The surface this nanobody covered lay on a bacterial antibiotic biosynthesis monooxygenase. It consisted mostly of helix, bordered by a loop and by parts of the neighbouring strands, and it mixed charged side chains with aromatic and aliphatic ones.

Here was the target: MSHAGFARLPEPPYFAVVFSSQRTPGDRGYDEMSSRMAELAMTQPGYLGAESARDQQGFGITVSYWDSLDAIKQWKRHSEHRIAQEFGIAEWYQHYELRIAEVKYAYGKRQG

And here was the starting nanobody: EVQLVESGGGLVQPGGSLRLSCAASGFTFSDHSLSWVRQAPGKGLEWVATIDDDDDFFDYVDSVKGRFTISRDNAKKSLYLQMNSLRAEDTAVYYCAKTTGLLKVRSFAYRGQGTLVTVSS

Computed backbone of the complex, before any changes:
């Protein structure tokens, strides 16, 4: 886990789930749900890490990283059950997009 | 235009059974996950069950697990809910819904009139 909010990831290939969203006004239980799901994801088979940011206007991007497409599928099932069971039907997003990509190459600069 | 038409509701005694149906049109039925949601008198919408778009996976709210069975027939573009061991608490208007995303069920744009289930002695 990165101290600066960066995920520490293995060598590619691996998969990225990119979730971009515009929040509805108000909390509506979102902060609690988001925290619970972040904790739950860290325990899922195949989870590699995540990076997230959201601006003051409620637009945000979360990228989670997984070792396989099957891991992503199992996480989707698990998370949707927990959300529906514990939080019911809620209007957290005005708009969202989810994209799954394979990361084939990675490079970067770590501390300076 | 997406249309979902629910049927099969009625009055039944506690412990009884009903089978709900939902006829769908206006979208590629086999490509979407589908859900049942319900609204009890004076309450908000509650998720009941979901069946995945490849129909190998289905899930239920804990209060109905073991009693309700969701199924689909892609050839008939139909969704079903078999409800057994009904309880007074199951009294509600039941709606079928096209699941709109990863995180939650979207109901109003993608549901019909609903079908009333009343469980009463």
């Amino acid at each position: 886990m990165s101290h600066a909010g960066f995920a520490r990831l293995p060598e590619p290939p691996y998969f990225a789930v990119v979730f971009s969203s515009q929040r509805t006004p108000g909390d509506r239980g979102y902060d609690e749900m988001s925290s619970r799901m972040a904790e739950l994801a860290m325990t899922q088979p195949g989870y590699l890490g995540a990076e997230s940011a959201r601006d003051q206007q409620g637009f945000g991007i979360t990228v989670s990283y997984w070792d396989s497409l099957d891991a992503i599928k199992q996480w989707k099932r698990h998370s949707e059950h927990r959300i529906a069971q514990e939080f019911g039907i809620a209007e957290w997003y005005q708009h969202y997009e989810l994209r799954i990509a394979e990361v084939k190459y990675a490079y970067g600069k770590r501390q300076g | 235009e997406v249309q979902l038409v629910e049927s099969g509701g009625g009055l039944v005694q506690p412990g009884g059974s009903l089978r709900l149906s939902c006829a769908a049109s206006g979208f590629t039925f086999s490509d979407h996950s589908l859900s049942w949601v319900r609204q009890a008198p004076g309450k908000g919408l509650e998720w009941v069950a979901t069946i995945d778009d490849d129909d190998d996976f289905f899930d239920y709210v804990d209060s109905v697990k073991g009693r309700f069975t969701i199924s689909r027939d892609n050839a008939k573009k139909s969704l079903y809910l078999q409800m057994n061991s009904l309880r007074a608490e199951d009294t509600a208007v039941y709606y079928c819904a096209k699941t709109t995303g990863l995180l939650k069920v979207r109901s109003f744009a993608y549901r019909g009139q609903g079908t009333l289930v009343t469980v009463s002695s």

Every structure and every effect on binding was computed, and none was measured. Residues were numbered sequentially along each chain, without an antibody numbering scheme.

## Design 1: D54M

The replacement D54M, in the binder's CDR2, was predicted to disfavor binding relative to the start. Asp54 had formed a salt bridge with the target's Lys73, and methionine had no charge to offer that lysine. Losing the pair was a plausible cause, although the variant could not be placed reliably on the target.

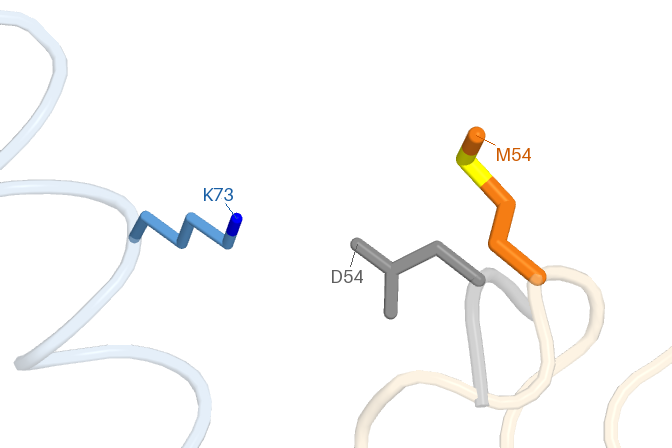
D54M beside the target's Lys73, with the old side chain in gray, the new one in orange and the target in blue. In every panel, a dashed line is a polar contact in that particular model; the text follows the consensus of the predictions, so the two can differ.

## Design 2: V105P

With V105P in place, modelled binding was weaker than for the start, still the best design so far. Val105, in CDR3, had only grazed the target's Ile89, and the variant had no dependable pose, so contacts explained little. Proline may have restricted a backbone shape that the loop needed.

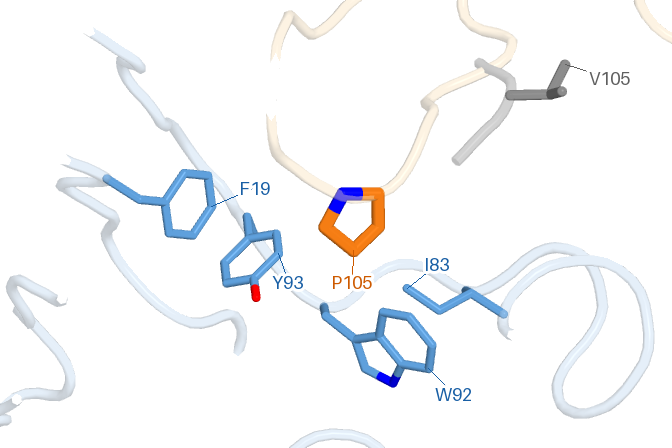
V105P laid onto the earlier pose, near the target's Phe19, Ile83, Trp92 and Tyr93.

## Design 3: G101A and L103F

With G101A and L103F, both in CDR3, the binder was expected to hold the target less firmly. Gly101 had brushed the target's Glu80 and Tyr96, while Leu103 had rested against its Phe19 and Tyr93. Both replacements added bulk, which might have crowded the loop, but the new arrangement was uncertain and neither could be blamed individually.

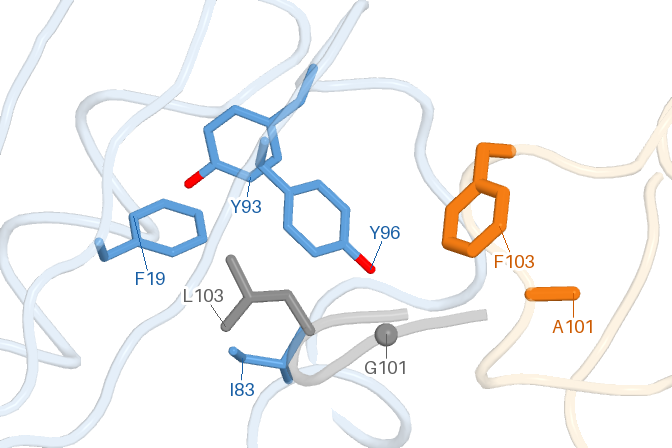
G101A and L103F overlaid on the earlier pose, with the target's Phe19, Ile83, Tyr93 and Tyr96.

## Design 4: L103N and V105K

The short version for L103N with V105K was a prediction of worse binding. In CDR3, Leu103 had met the target's Phe19 and Tyr93, and Val105 had just reached its Ile89. No convincing complex emerged afterwards. An amide and a charged amine were probably poor partners for those greasy neighbours.

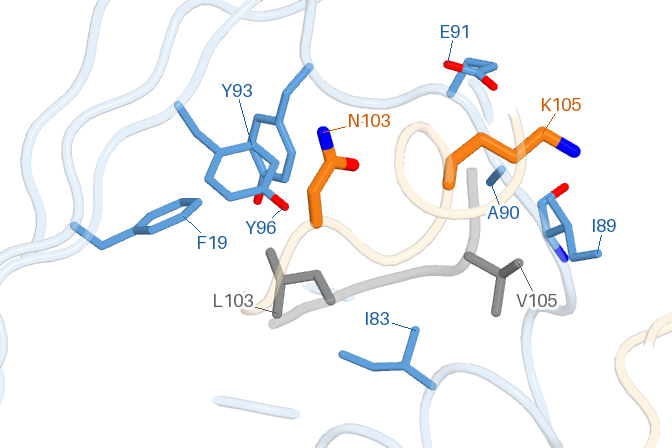
L103N and V105K on the earlier pose, among target residues including Phe19, Ile89 and Tyr93.

## Design 5: D54M and L102H

Once D54M and L102H were in the sequence, computed affinity was lower. The first again removed the salt bridge to the target's Lys73. The second put a polar ring in CDR3, where leucine had lain against the target's Lys76 and Leu98. With no trustworthy pose, and D54M already unfavorable alone, the histidine's contribution stayed unknown.

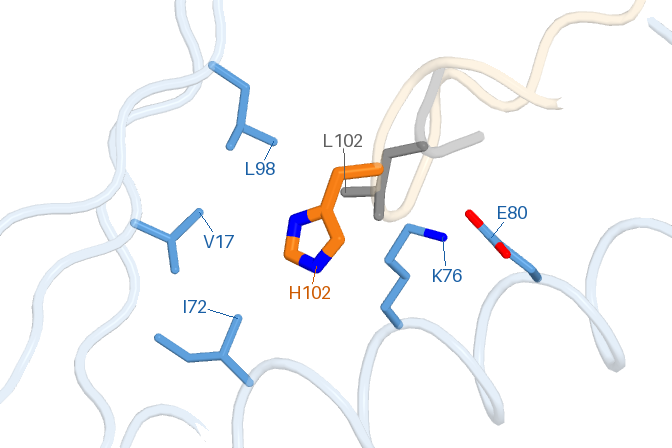
L102H with the target's Val17, Ile72, Lys76, Glu80 and Leu98.

## Design 6: R106G

R106G, within CDR3, disfavored binding in the calculation. Arg106 had made only glancing contact with the target's Tyr93 and Tyr96, hardly enough to explain the result. Glycine may have left the loop too flexible, but there was no reliable structure to check that against.

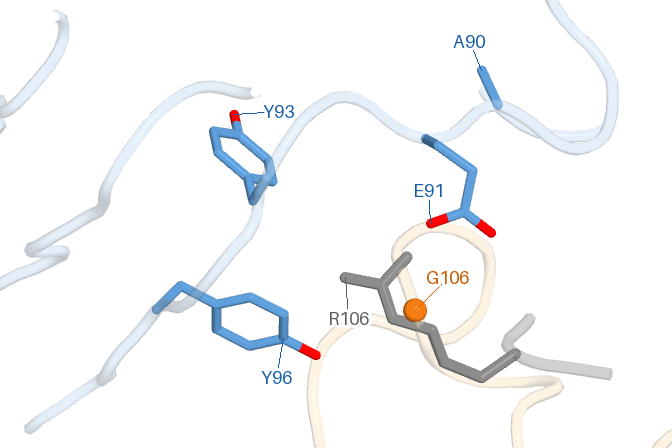
R106G superimposed on the earlier pose, beside the target's Ala90, Glu91, Tyr93 and Tyr96.

## Design 7: D59S

With D59S in place, predicted binding was weaker, and the start remained the best design so far. Asp59, in CDR2, had leaned on the target's His81 and hydrogen-bonded to it. Serine, shorter and uncharged, presumably served that histidine less well, though its position could not be established.

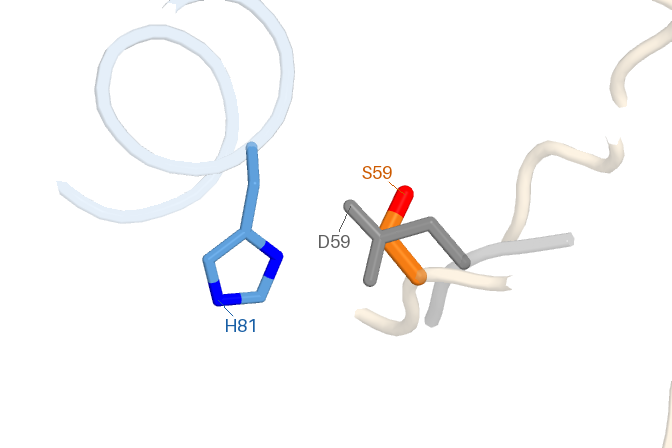
D59S next to the target's His81.

## Design 8: D52E

With D52E, the binder was predicted to hold the target more firmly, and this became the best design so far. Asp52, in CDR2, had formed a salt bridge with the target's Arg77. Glu52 bridged to both Lys76 and Arg77 and lay against the arginine, while the binder's Asp55 gained its own bridge to Arg77.

The extra methylene apparently gave the same charge a more useful reach. That seemed to outweigh its closeness to the target's Glu80, another negative charge.

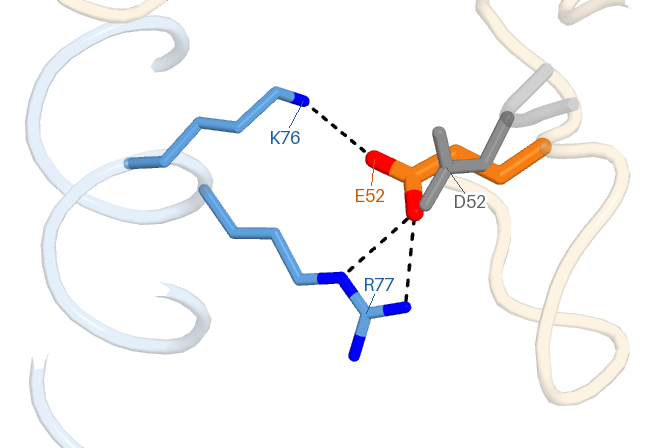
D52E with the target's Lys76 and Arg77.

## Design 9: E52Q and D55I

In brief, E52Q with D55I meant far worse predicted binding than design 8. These replacements neutralized two CDR2 acids: Glu52, paired with the target's Lys76 and Arg77, and Asp55, paired with Arg77. No credible pose remained. Glutamine kept roughly the shape of glutamate, which pointed toward charge as the issue, though the two changes were not separated.

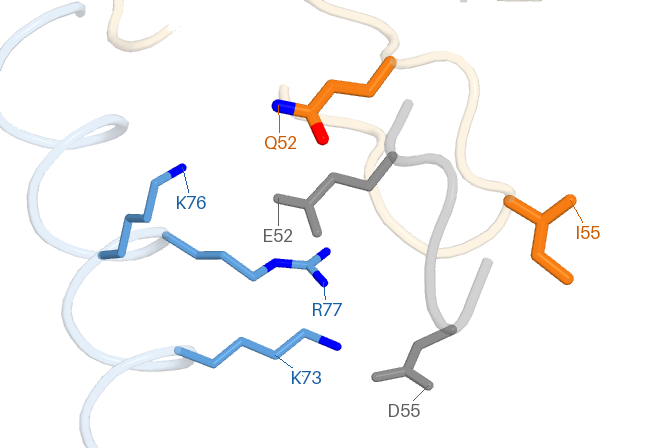
E52Q and D55I near the target's Lys73, Lys76 and Arg77.

## Design 10: D55Y

Once D55Y was added to design 8, expected affinity was lower. Asp55's salt bridge from CDR2 to the target's Arg77 disappeared, and the tyrosine found no lasting partner. The binder's Leu102 gained a backbone hydrogen bond to the target's Glu80, apparently too little compensation. This single replacement suggested that the acid at position 55 mattered in itself.

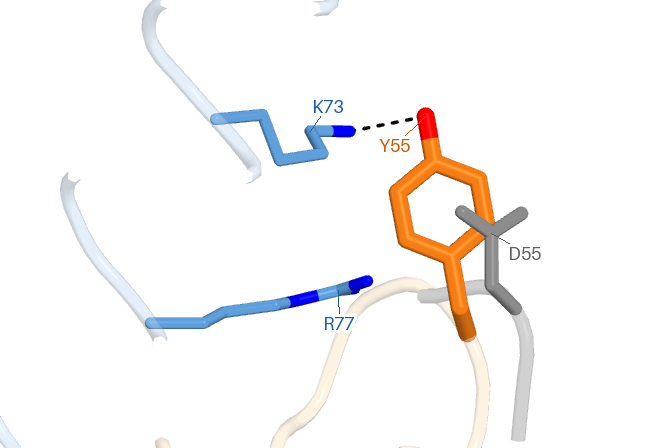
D55Y beside the target's Lys73 and Arg77.

## Design 11: E52Y and L102K

E52Y in CDR2, together with L102K in CDR3, strongly disfavored modelled binding. Tyrosine could not reproduce Glu52's salt bridges to the target's Lys76 and Arg77, and lysine brought positive charge where Leu102 had touched the target's Lys76 and Leu98. The pair probably matched this basic patch poorly, but the uncertain structure could not apportion the loss.

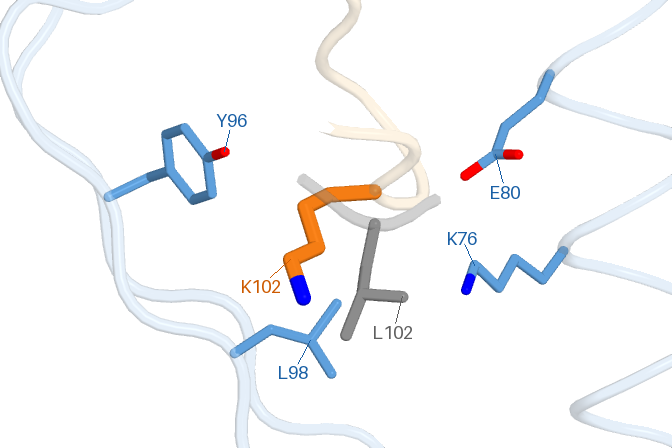
L102K with the target's Lys76, Glu80, Tyr96 and Leu98.

## Design 12: G101S

With G101S in place, computed binding was about the same as for design 8, which was kept. Gly101 in CDR3 had skimmed the target's Glu80 and Tyr96, and serine touched its Lys76 and Glu80 just as lightly. There seemed to be room for a small side chain, but little for it to do.

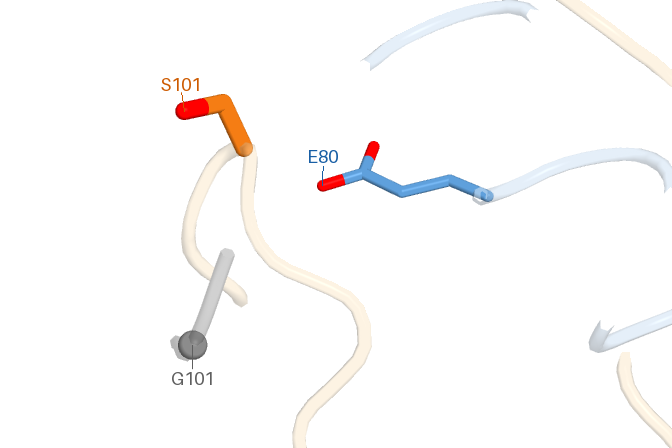
G101S near the target's Glu80, with the old binder laid onto the new pose.

## Design 13: L102D and L103S

With L102D and L103S, the modelled binder held the target about as firmly, and neither was carried forward. At CDR3 position 102, packing against the target's Lys76 and Leu98 dwindled to a light touch.

In design 8, Leu103 had made a backbone hydrogen bond to the target's Glu80. Serine kept it, settled against Glu80 and hydrogen-bonded to the target's Ser79, while the binder's Lys104 gained contact with the target's Tyr93. Gains and losses may have cancelled.

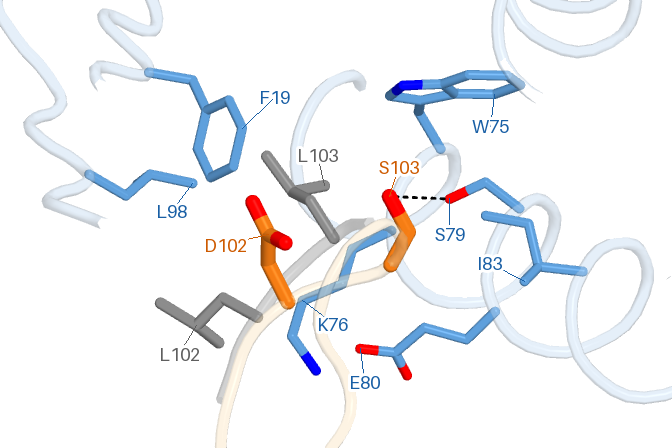
L102D and L103S among target residues including Lys76, Ser79, Glu80 and Leu98.

## Design 14: F58T and L103F

The short version for F58T with L103F was better predicted binding, and both joined D52E in the best design so far. Position 58, in CDR2, had no persistent target contact before or after. In CDR3, Phe103 retained the backbone bond to the target's Glu80 and nestled against its Val17, Trp75, Lys76 and Leu98. The binder's Leu102 let go of Leu98, and its Lys104 reached the target's Ile83.

The larger ring plausibly filled a mostly hydrophobic patch, but an indirect effect of F58T could not be excluded. L103F had also appeared in the unfavorable design 3, with a different partner and background.

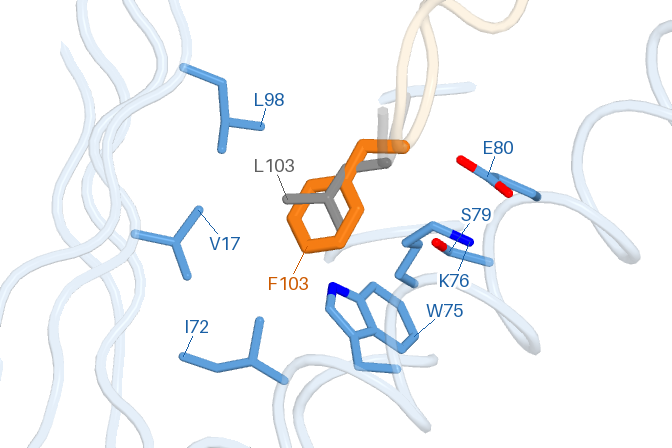
L103F among target residues including Val17, Trp75, Lys76, Glu80 and Leu98.

## Design 15: D55F and F57N

Once D55F and F57N were in the sequence, predicted affinity fell far below that of design 14. Both CDR2 positions had engaged the target's Arg77, Asp55 through a salt bridge and Phe57 through packing. The variant found no settled pose, perhaps because that arginine lost a countercharge and an aromatic resting surface at once.

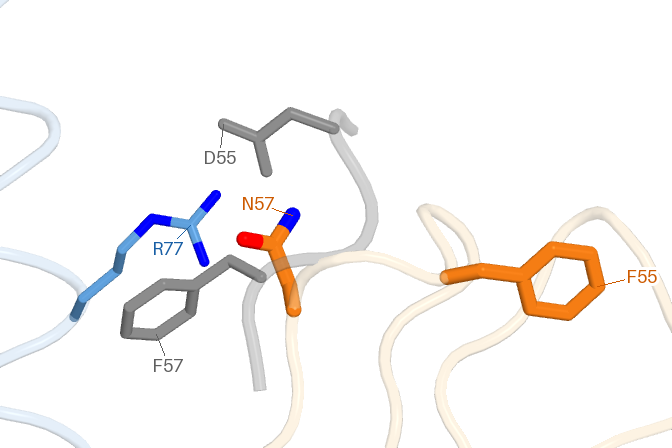
D55F and F57N around the target's Arg77.

## Design 16: E52D and D55G

E52D and D55G, within CDR2, were computed to disfavor binding heavily. The first shortened the acid that had reached the target's Lys76 and Arg77, and the second removed the other acid paired with Arg77. Although the resulting geometry was unclear, the loss agreed with designs 8 and 10, where reach and charge had each seemed useful.

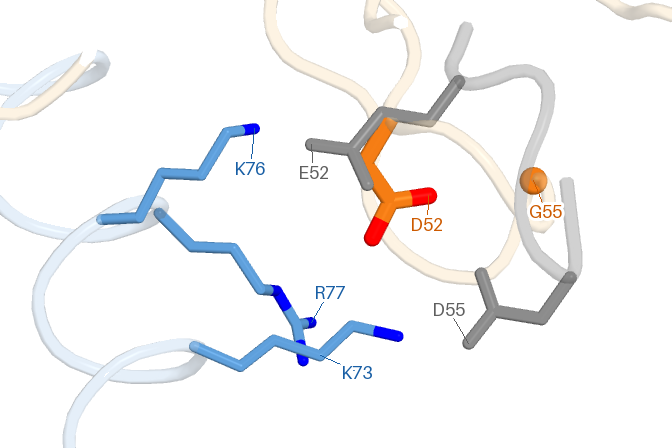
E52D and D55G with the target's Lys73, Lys76 and Arg77.

## Design 17: D55R and D59Y

With D55R and D59Y in CDR2, expected binding was far weaker than for the best design so far. Arginine reversed the charge facing the target's Arg77, and bulky tyrosine displaced the aspartate hydrogen-bonded to its His81. Repulsion and crowding were reasonable suspects, though no dependable complex was available to confirm either.

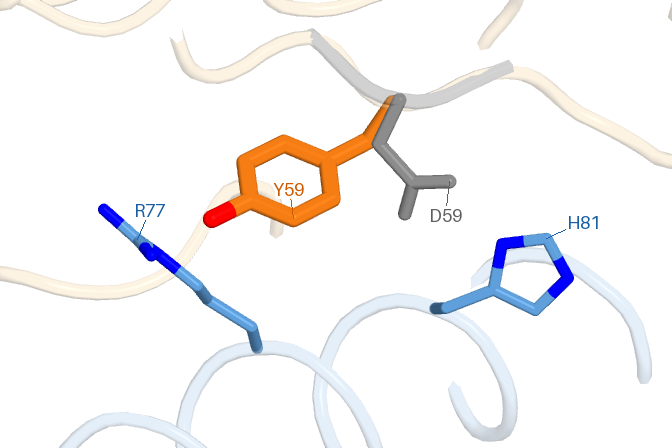
D59Y laid onto the earlier pose, with the target's Arg77 and His81.

## Design 18: S33E and L102K

With S33E and L102K, the binder was predicted to grip the target more firmly than design 14, and both were carried forward. Ser33 in CDR1 had lacked a steady partner, whereas Glu33 formed a salt bridge with the target's Lys76, despite sitting near its Glu80. In CDR3, Lys102 lay against Lys76 as leucine had, presumably using its hydrocarbon stem.

Elsewhere, the binder's Glu52 was no longer close to the target's Glu80, and its Lys104 lost contact with the target's Ile83. The new bridge was an appealing explanation, but neither replacement was tested alone.

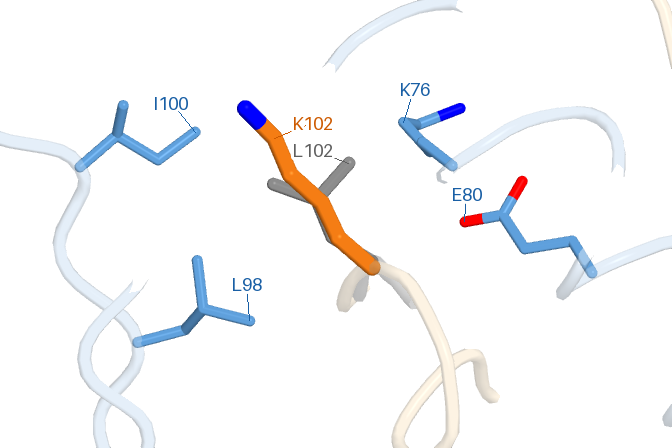
L102K beside the target's Lys76, Glu80, Leu98 and Ile100.

## Design 19: K104F and S107H

For K104F with S107H, the prediction came down to worse binding than design 18. In CDR3, Lys104 had lain along the target's Phe19, Met33 and Tyr93, whereas phenylalanine met its Met37, Trp75 and Ile83. His107 reached the target's Tyr96, where serine had had no regular contact.

The binder's Trp47 traded the target's His81 for Ile89, and its Phe103 gained the target's Ile72. These new contacts did not explain the decline, though they may have fitted less well than those surrendered.

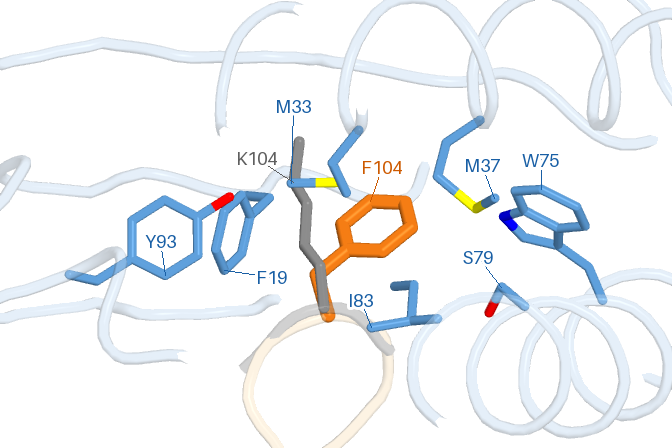
K104F among target residues including Phe19, Met33, Met37, Trp75, Ile83 and Tyr93.

## What this target wanted

The best overall was design 18, which carried S33E, D52E, F58T, L102K and L103F. Its predicted binding was far better than that of the start, and its interface was modelled with moderate confidence.

Its sequence was: EVQLVESGGGLVQPGGSLRLSCAASGFTFSDHELSWVRQAPGKGLEWVATIEDDDDFTDYVDSVKGRFTISRDNAKKSLYLQMNSLRAEDTAVYYCAKTTGKFKVRSFAYRGQGTLVTVSS

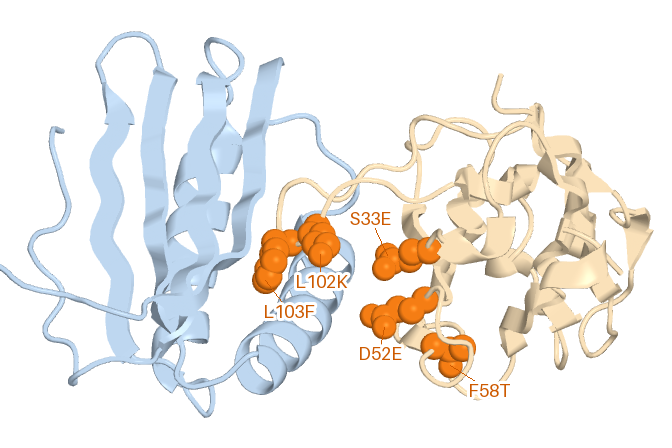
The whole final complex, with the target in pale blue, the binder in pale orange and side chains differing from the start as orange spheres.

The predictions favored acids facing the target's Lys76 and Arg77: glutamate at binder positions 33 and 52 and aspartate at 55, with the ring of Phe57 against the arginine. Single replacements supported positions 52 and 55 directly. They also favored keeping the binder's Asp54, initially paired with the target's Lys73, and Asp59, hydrogen-bonded to the target's His81.

In CDR3, the preferred model set an aromatic ring at 103 against the target's Trp75, Lys76 and Leu98, with a long side chain at 102 alongside Lys76. The binder's Lys104 and Val105 covered the target's Phe19 and Tyr93, and its Arg106 formed a salt bridge with the target's Glu80. Contacts never varied completed the interface: the binder's Val37, Leu45 and Phe108 met the target's Ile89, while Trp47 and Asp62 of the framework engaged the helix around the target's His81.

The predictions argued against removing the CDR2 acids, shortening Glu52, placing proline at 105 or glycine at 106, and combining K104F with S107H. The largest predicted losses all came from paired replacements that disturbed the binder's acids around the target's Arg77, making that cluster the first thing to preserve.